# Editing a minibinder against the LPP20 lipoprotein

The target was the LPP20 lipoprotein from Gammaproteobacteria.

Target sequence: MMTNSNVPHVAMRWCMAVGMTWALLACASNANLNDAADANGVPVWVSEGSVIRASKDGRRFQGVGSAPMLGDFSLQTSTADNRARSEINRILASYVEIVSRDFIASGDADESGFTEQLVAQQMDQLANIDLTGIQVIGHWTDKQSKVIYAIAEVDMQQVREAIKSAESLHPGLRKFISAEGNNIFDRIATTTE

Starting binder sequence: MDSKKVIKVFKEFADGKISKEEFIKRYYELGMPLEEGIKLGDKIEKWPDEAKESLKEVLDYFSNRKEELEEFLKKLAEYRN

All structures here were modelled, and all binding outcomes were predicted from those models rather than measured.

## Trial 1: L55→Q, V58→T and Y61→E

The predicted binding call for L55→Q, V58→T and Y61→E was a large loss against the parent, meaning the best design so far, here the starting one.

All three positions lay on binder helix 4. In the parent, L55 rested against target L75, V58 against target S78 and T79, and Y61 against target R85. The variant could not be placed reliably on the target, so its contacts were unknown. Each edit traded nonpolar surface for a more polar group, which is costly to bury without a partner. That may have explained the loss, but the blame could not be divided among the edits.

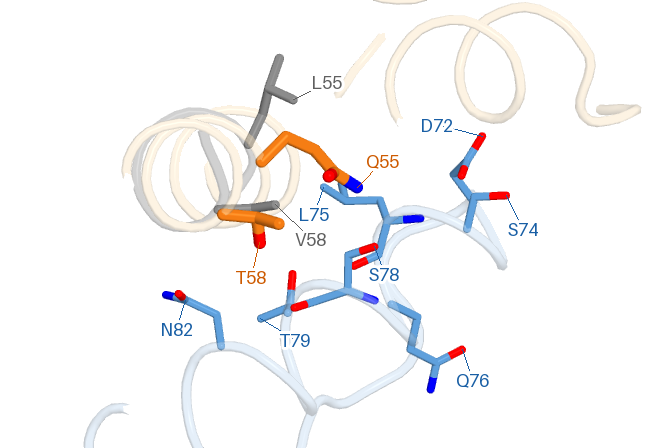
Binder edits V58→T and L55→Q laid onto the parent's pose, with old side chains in gray, new ones in orange, and target residues, including L75, S78 and T79, in blue. Throughout, dashed lines are the polar contacts of just the one model drawn; only those that persist from model to model count as bonds in the text.

## Trial 2: W47→Y

There was reason to expect that W47→Y made binding to the target much weaker. From a binder loop, W47 had packed against target D72 and L75, and with tyrosine no dependable arrangement emerged. Tyrosine is also aromatic, but it offers a smaller face, so the broad tryptophan ring was probably better at covering this patch. The parent kept W47.

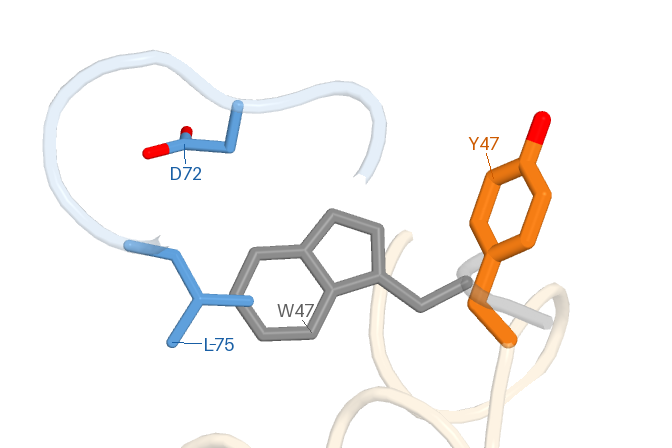
Binder edit W47→Y laid onto the parent's pose, beside target D72 and L75.

## Trial 3: V58→L, Y61→R and F72→S

In the presence of V58→L, Y61→R and F72→S, predicted binding appeared greatly diminished. V58 and Y61 had covered target S78, T79 and R85 from helix 4, while F72 met target S78 from helix 5. The variant's position on the target was uncertain.

Each edit was a plausible culprit. Leucine needed more room than valine, arginine brought a positive charge toward target R85, and serine left empty most of the space a phenyl ring had filled. None was kept.

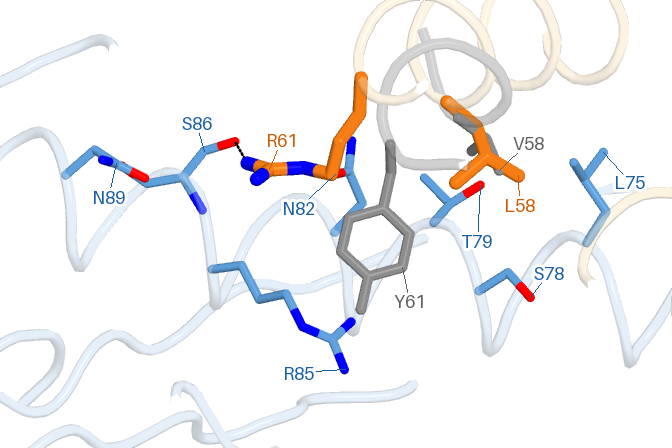
Binder edits V58→L and Y61→R, with target residues including S78, T79, N82 and R85.

## Trial 4: E57→D, F72→L and L76→D

With E57→D, F72→L and L76→D, the binder was predicted to grip the target far worse. E57 on helix 4 had formed a salt bridge with target R83 and a backbone hydrogen bond to target N82. On helix 5, F72 had leaned on target S78, and L76 had grazed target D72, S74 and L75.

No trustworthy complex was available to inspect. The shorter D57 may have struggled to reach its partner, and D76 may have been repelled by target D72, although losing the ring at 72 could also have mattered. The parent stayed.

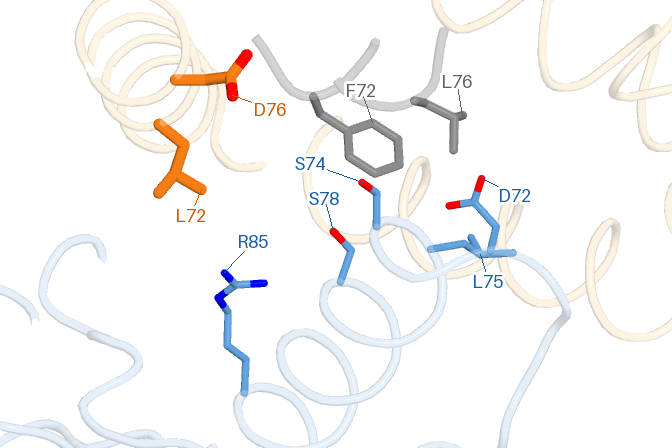
Binder edits L76→D and F72→L laid onto the parent's pose, with target residues including D72, S74, L75 and S78.

## Trial 5: F62→Y

F62→Y, compared with the parent, was predicted to roughly preserve affinity. Neither ring made a lasting contact with the target from this helix 4 position, so the added hydroxyl apparently had no partner there. Elsewhere, binder E57 gained packing against target R83, while binder S54 lost its packing against target L75. The edit was not carried forward from this trial.

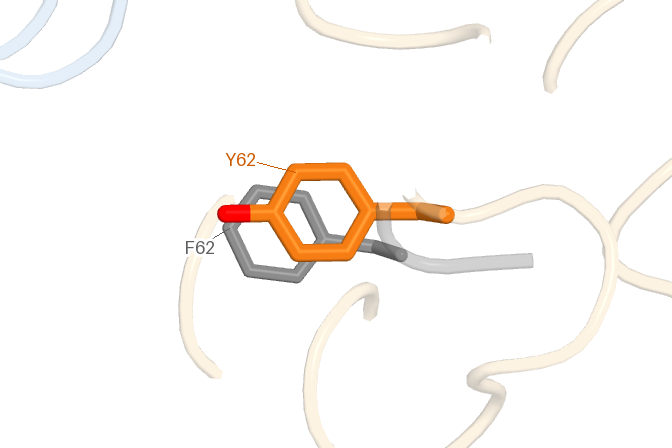
Binder edit F62→Y, with no target residue near enough to be drawn.

## Trial 6: K11→E

I'd call K11→E a heavy loser for predicted binding. K11 sat on helix 1 with no consistent target contact, yet the variant had no convincing placement on the target. The contacts did not explain this result, and the charge reversal was discarded.

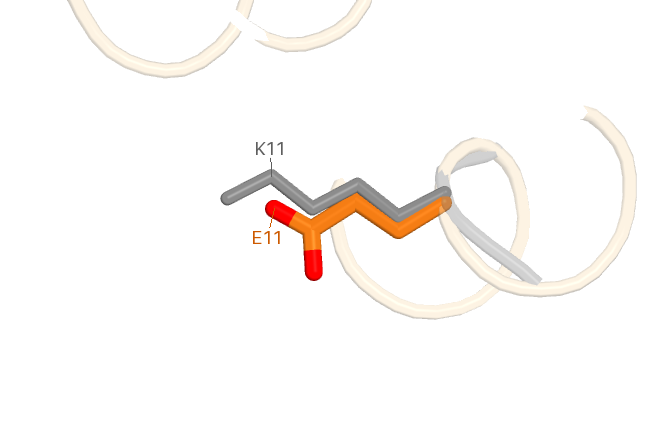
Binder edit K11→E laid onto the parent's pose, with no target residue within drawing range.

## Trial 7: K43→M, Y61→G and L76→Y

The computed binding call for K43→M, Y61→G and L76→Y was a large loss. On helix 3, methionine gave up the salt bridge from K43 to target D72. Glycine lost the packing of Y61 against target R85 and only brushed target N82. Y76, however, packed against target D72, S74 and L75, and hydrogen-bonded to D72 and the backbone of L75.

The binder also shifted. Its R80 gained a salt bridge with target D72 and its E57 packed against target R83, but its R65 came close to the like charge of target R85. Binder F72 left target S78, and binder N81 lost its hydrogen bond to the backbone of target G71. The new contacts evidently did not repay the losses, and the parent stayed.

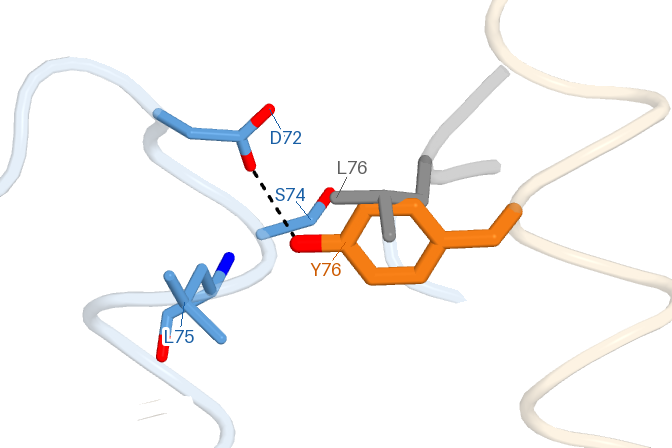
Binder edit L76→Y beside target D72, S74 and L75.

## Trial 8: E50→K, S54→P and E57→D

There was reason to expect much weaker binding from E50→K, S54→P and E57→D. Along the parent's helix 4, E50 had skimmed target L70, S54 had rested on target L75, and E57 had paired with target R83. The variant found no well-defined position.

Proline was a natural suspect, since it lacks the backbone NH that helps hold a helix together. However, E57→D had also been part of the loss in trial 4, and no edit here was tested alone. All were dropped.

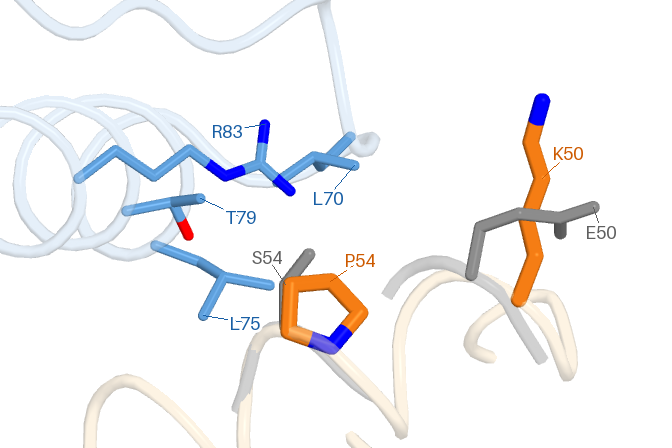
Binder edits S54→P and E50→K laid onto the parent's pose, with target L70, L75, T79 and R83.

## Trial 9: A51→L

In the presence of A51→L, modelled binding appeared sharply diminished. A51 on helix 4 had made only glancing contact with target L70 and L75, and the leucine variant could not be positioned with confidence. Although its chemistry matched those hydrophobic neighbours, leucine may have been too bulky for the space. A light contact does not always mean there is room to grow. The parent kept A51.

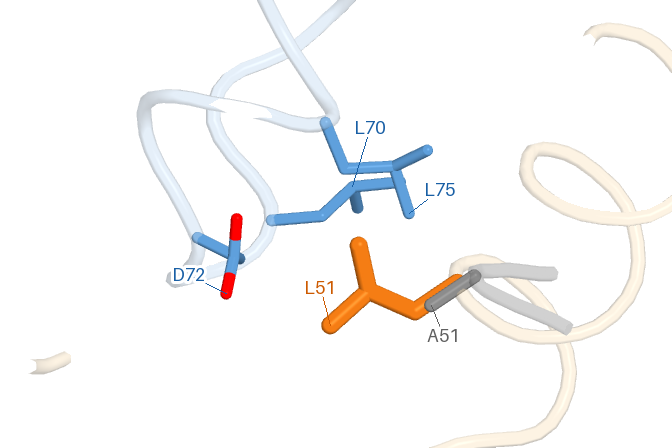
Binder edit A51→L beside target L70, D72 and L75.

## Trial 10: S54→L, F62→Y and N81→Q

With S54→L, F62→Y and N81→Q, the binder was predicted to grip the target better, and it became the new parent.

Where S54 had met only target L75, L54 spread across target P68, L70, L75 and T79, a largely nonpolar patch where a loop meets a helix. Y62 lightly touched target S78 and N82, and binder Y61 gained packing against N82. At the binder's C-terminus, N81 had hydrogen-bonded to the backbone of target G71 and packed against target D72 and F73, whereas Q81 merely grazed G71.

Leucine's wider coverage was a tempting explanation, especially as F62→Y alone had been neutral. Still, the gain could be credited only to the combination.

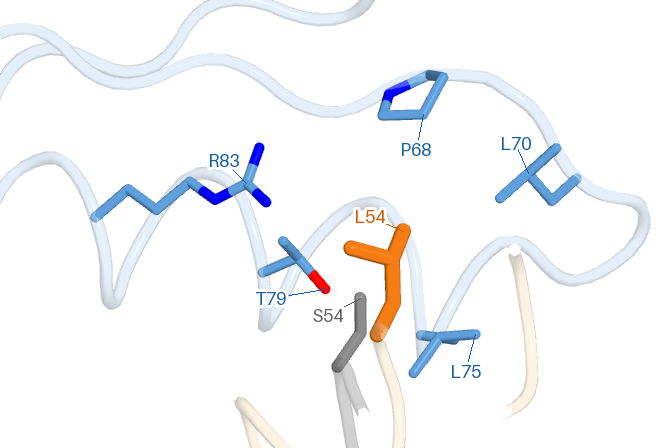
Binder edit S54→L with target P68, L70, L75, T79 and R83.

## Trial 11: L54→A

Compared with the new parent, L54→A was predicted to leave affinity about the same. Alanine kept contact with target L70 but no longer packed against P68, L75 or T79. Binder Y61 also lost its packing against target N82, while binder R65 gained a salt bridge with target D130.

The salt bridge may have compensated, or leucine's extra coverage may have mattered less than it seemed. Either way, a large side chain was not essential here. The parent kept L54.

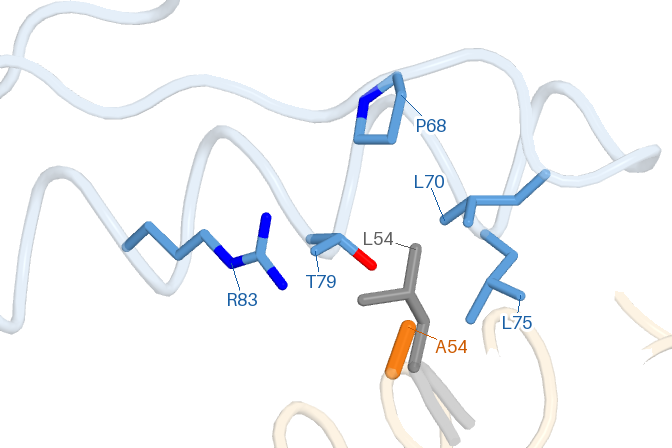
Binder edit L54→A with target P68, L70, L75, T79 and R83.

## Trial 12: L54→V

I'd call L54→V a loser for predicted binding. Valine still met target L70, L75 and T79, losing only P68. That could hardly be the whole explanation, because alanine had lost more without penalty. Helix preference offered a reading that fitted both trials: leucine and alanine sit comfortably in helices, whereas valine branches next to the backbone and suits them less well. L54 stayed.

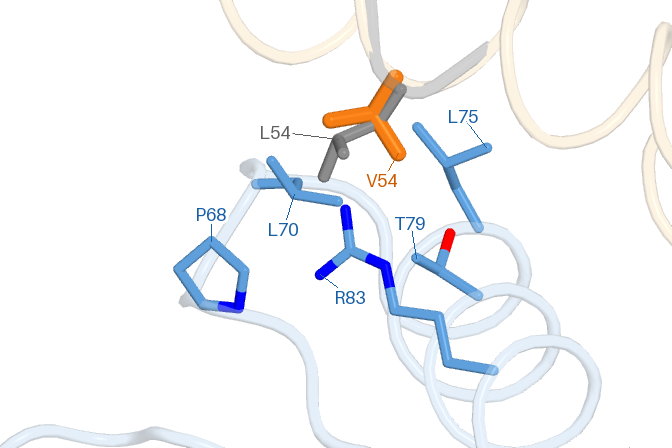
Binder edit L54→V with target P68, L70, L75, T79 and R83.

## Trial 13: V58→N

The predicted binding call for V58→N was a gain, and the variant became the parent. Valine on helix 4 had simply rested against target S78 and T79. Asparagine kept the packing against S78 and hydrogen-bonded to target S78, T79 and N82. Binder Y62 now also hydrogen-bonded to target S78, and binder L76 settled against target L75.

This face of the target helix was polar, and an amide, able to both donate and accept hydrogen bonds, probably complemented it better than valine did. Threonine, also polar, had appeared here only in a losing combination, so the lesson could not be extended to polar residues generally.

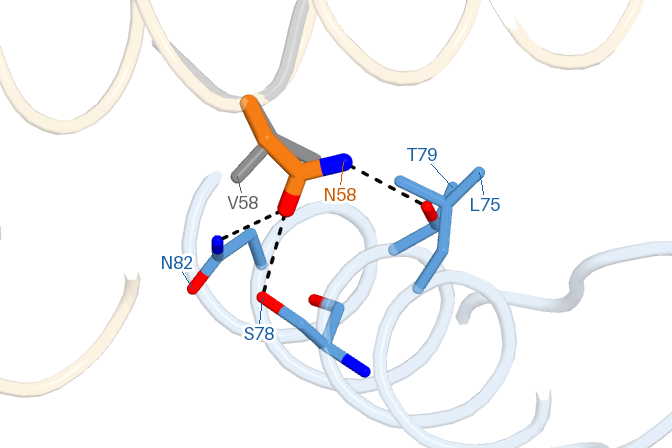
Binder edit V58→N, with the old binder laid onto the new pose, beside target L75, S78, T79 and N82.

## Trial 14: L55→I

There was reason to expect that L55→I made binding much weaker. In this parent, L55 only brushed target L75, whereas I55 packed against it, so the contacts did not account for the loss. As with valine at 54, branching next to the backbone may have disturbed helix 4. The edit was not kept.

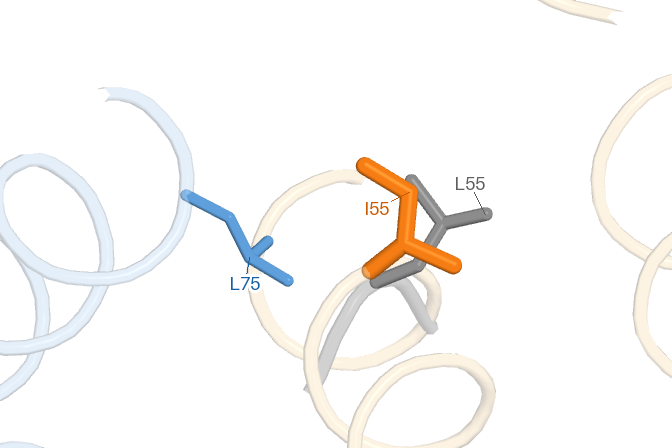
Binder edit L55→I beside target L75.

## Trial 15: K74→F

In the presence of K74→F, predicted binding appeared essentially unaffected. Neither side chain held a steady target contact from this helix 5 position, which probably explained why so different a residue was tolerated. Binder Q81 gained a hydrogen bond to the backbone of target G71 without evident benefit, and the parent was unchanged.

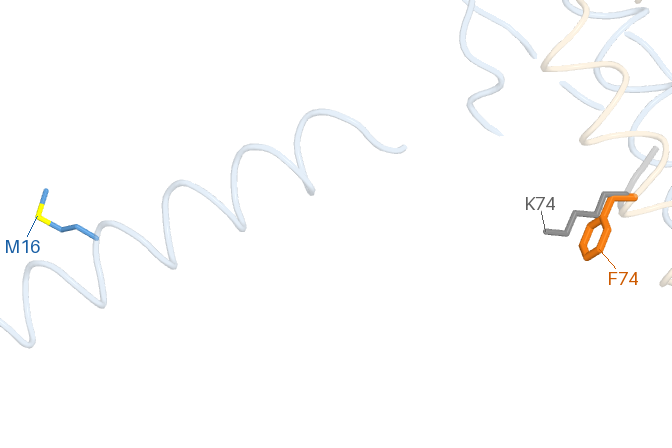
Binder edit K74→F with target M16.

## Trial 16: R80→V

With R80→V, the binder was expected to grip the target far worse. R80 lay in the binder's C-terminal loop and had no persistent target contact in the parent, yet the variant yielded no reliable complex. Its positive charge might have helped at a distance from target D72, but direct contacts gave no explanation. R80 was retained.

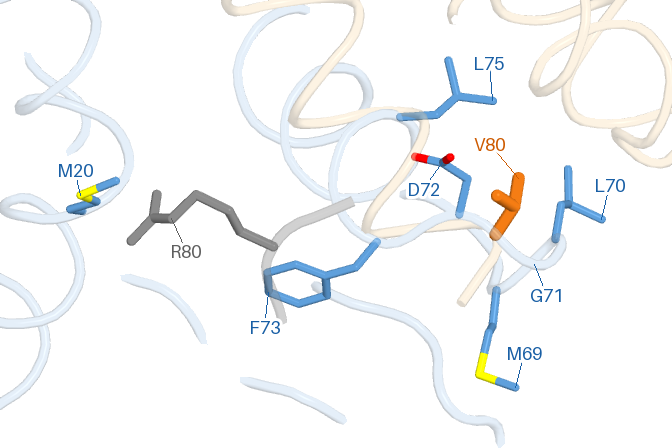
Binder edit R80→V laid onto the parent's pose, with target residues including L70, G71, D72 and F73.

## Trial 17: Y28→K

Y28→K, compared with the parent, was predicted to enhance affinity, and it was carried forward. Neither residue at this helix 2 position made steady contact with the target. Elsewhere, binder W47 moved its packing from target D72 to G71, and binder Y79 came to rest against D72. The edit may have adjusted these binder loops indirectly, although the contacts did not show how.

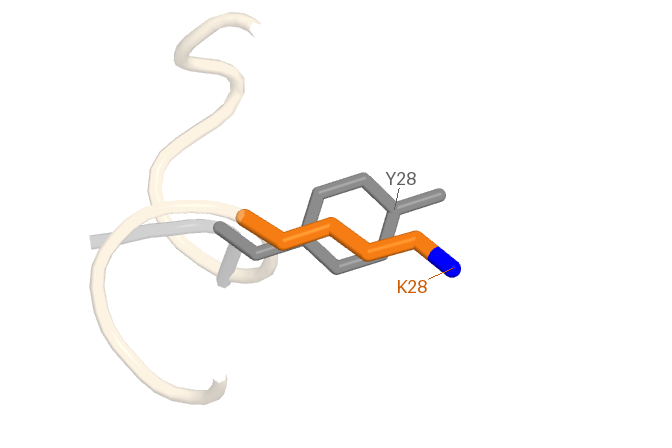
Binder edit Y28→K, with no target residue close enough to be drawn.

## The final design

The best design overall came from trial 17 and carried Y28→K, S54→L, V58→N, F62→Y and N81→Q. It was predicted to bind far better than the starting design, and its interface was modelled with confidence.

Final binder sequence: MDSKKVIKVFKEFADGKISKEEFIKRYKELGMPLEEGIKLGDKIEKWPDEAKELLKENLDYYSNRKEELEEFLKKLAEYRQ

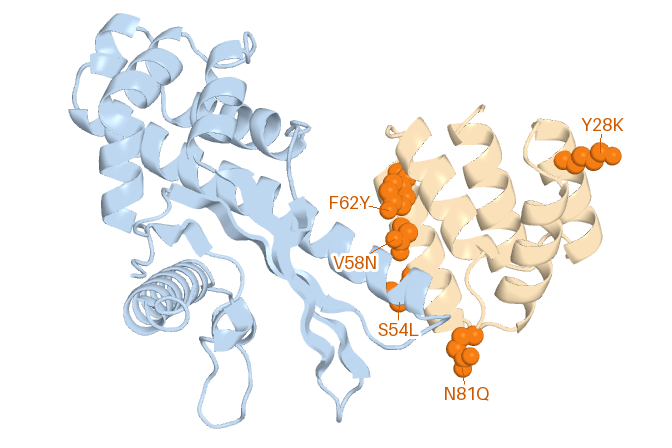
The whole final complex, with the target in pale blue, the binder in pale orange and side chains that differ from the start as orange spheres.

## What this target wanted from a binder

The predictions favored nonpolar cover around target L70 and L75. Binder W47, L54, F72 and L76 surrounded L75, while binder E50, A51 and L54 met L70. Shape appeared to matter: tryptophan was preferred at 47, alanine at 51, leucine or alanine at 54, and leucine at 55.

Along the polar face of the target helix, they favored hydrogen-bonding side chains. Binder N58 engaged target S78, T79 and N82, supported by the hydroxyl of binder Y62, while the ring of Y61 lay against target N82 and R85. The best model also paired binder K43 with target D72 and binder E57 with target R83, and laid binder Y79 across target D72, F73 and S74. The roles of 43, 57, 61, 72, 76 and 79 were never tested individually.

The predictions argued against valine at 54, isoleucine at 55, extra bulk at 51 and a smaller ring at 47, as well as combinations that removed interface rings or put proline in helix 4. They also favored keeping K11 and R80 and placing lysine at 28, so binder positions without steady target contacts could not be assumed free to change.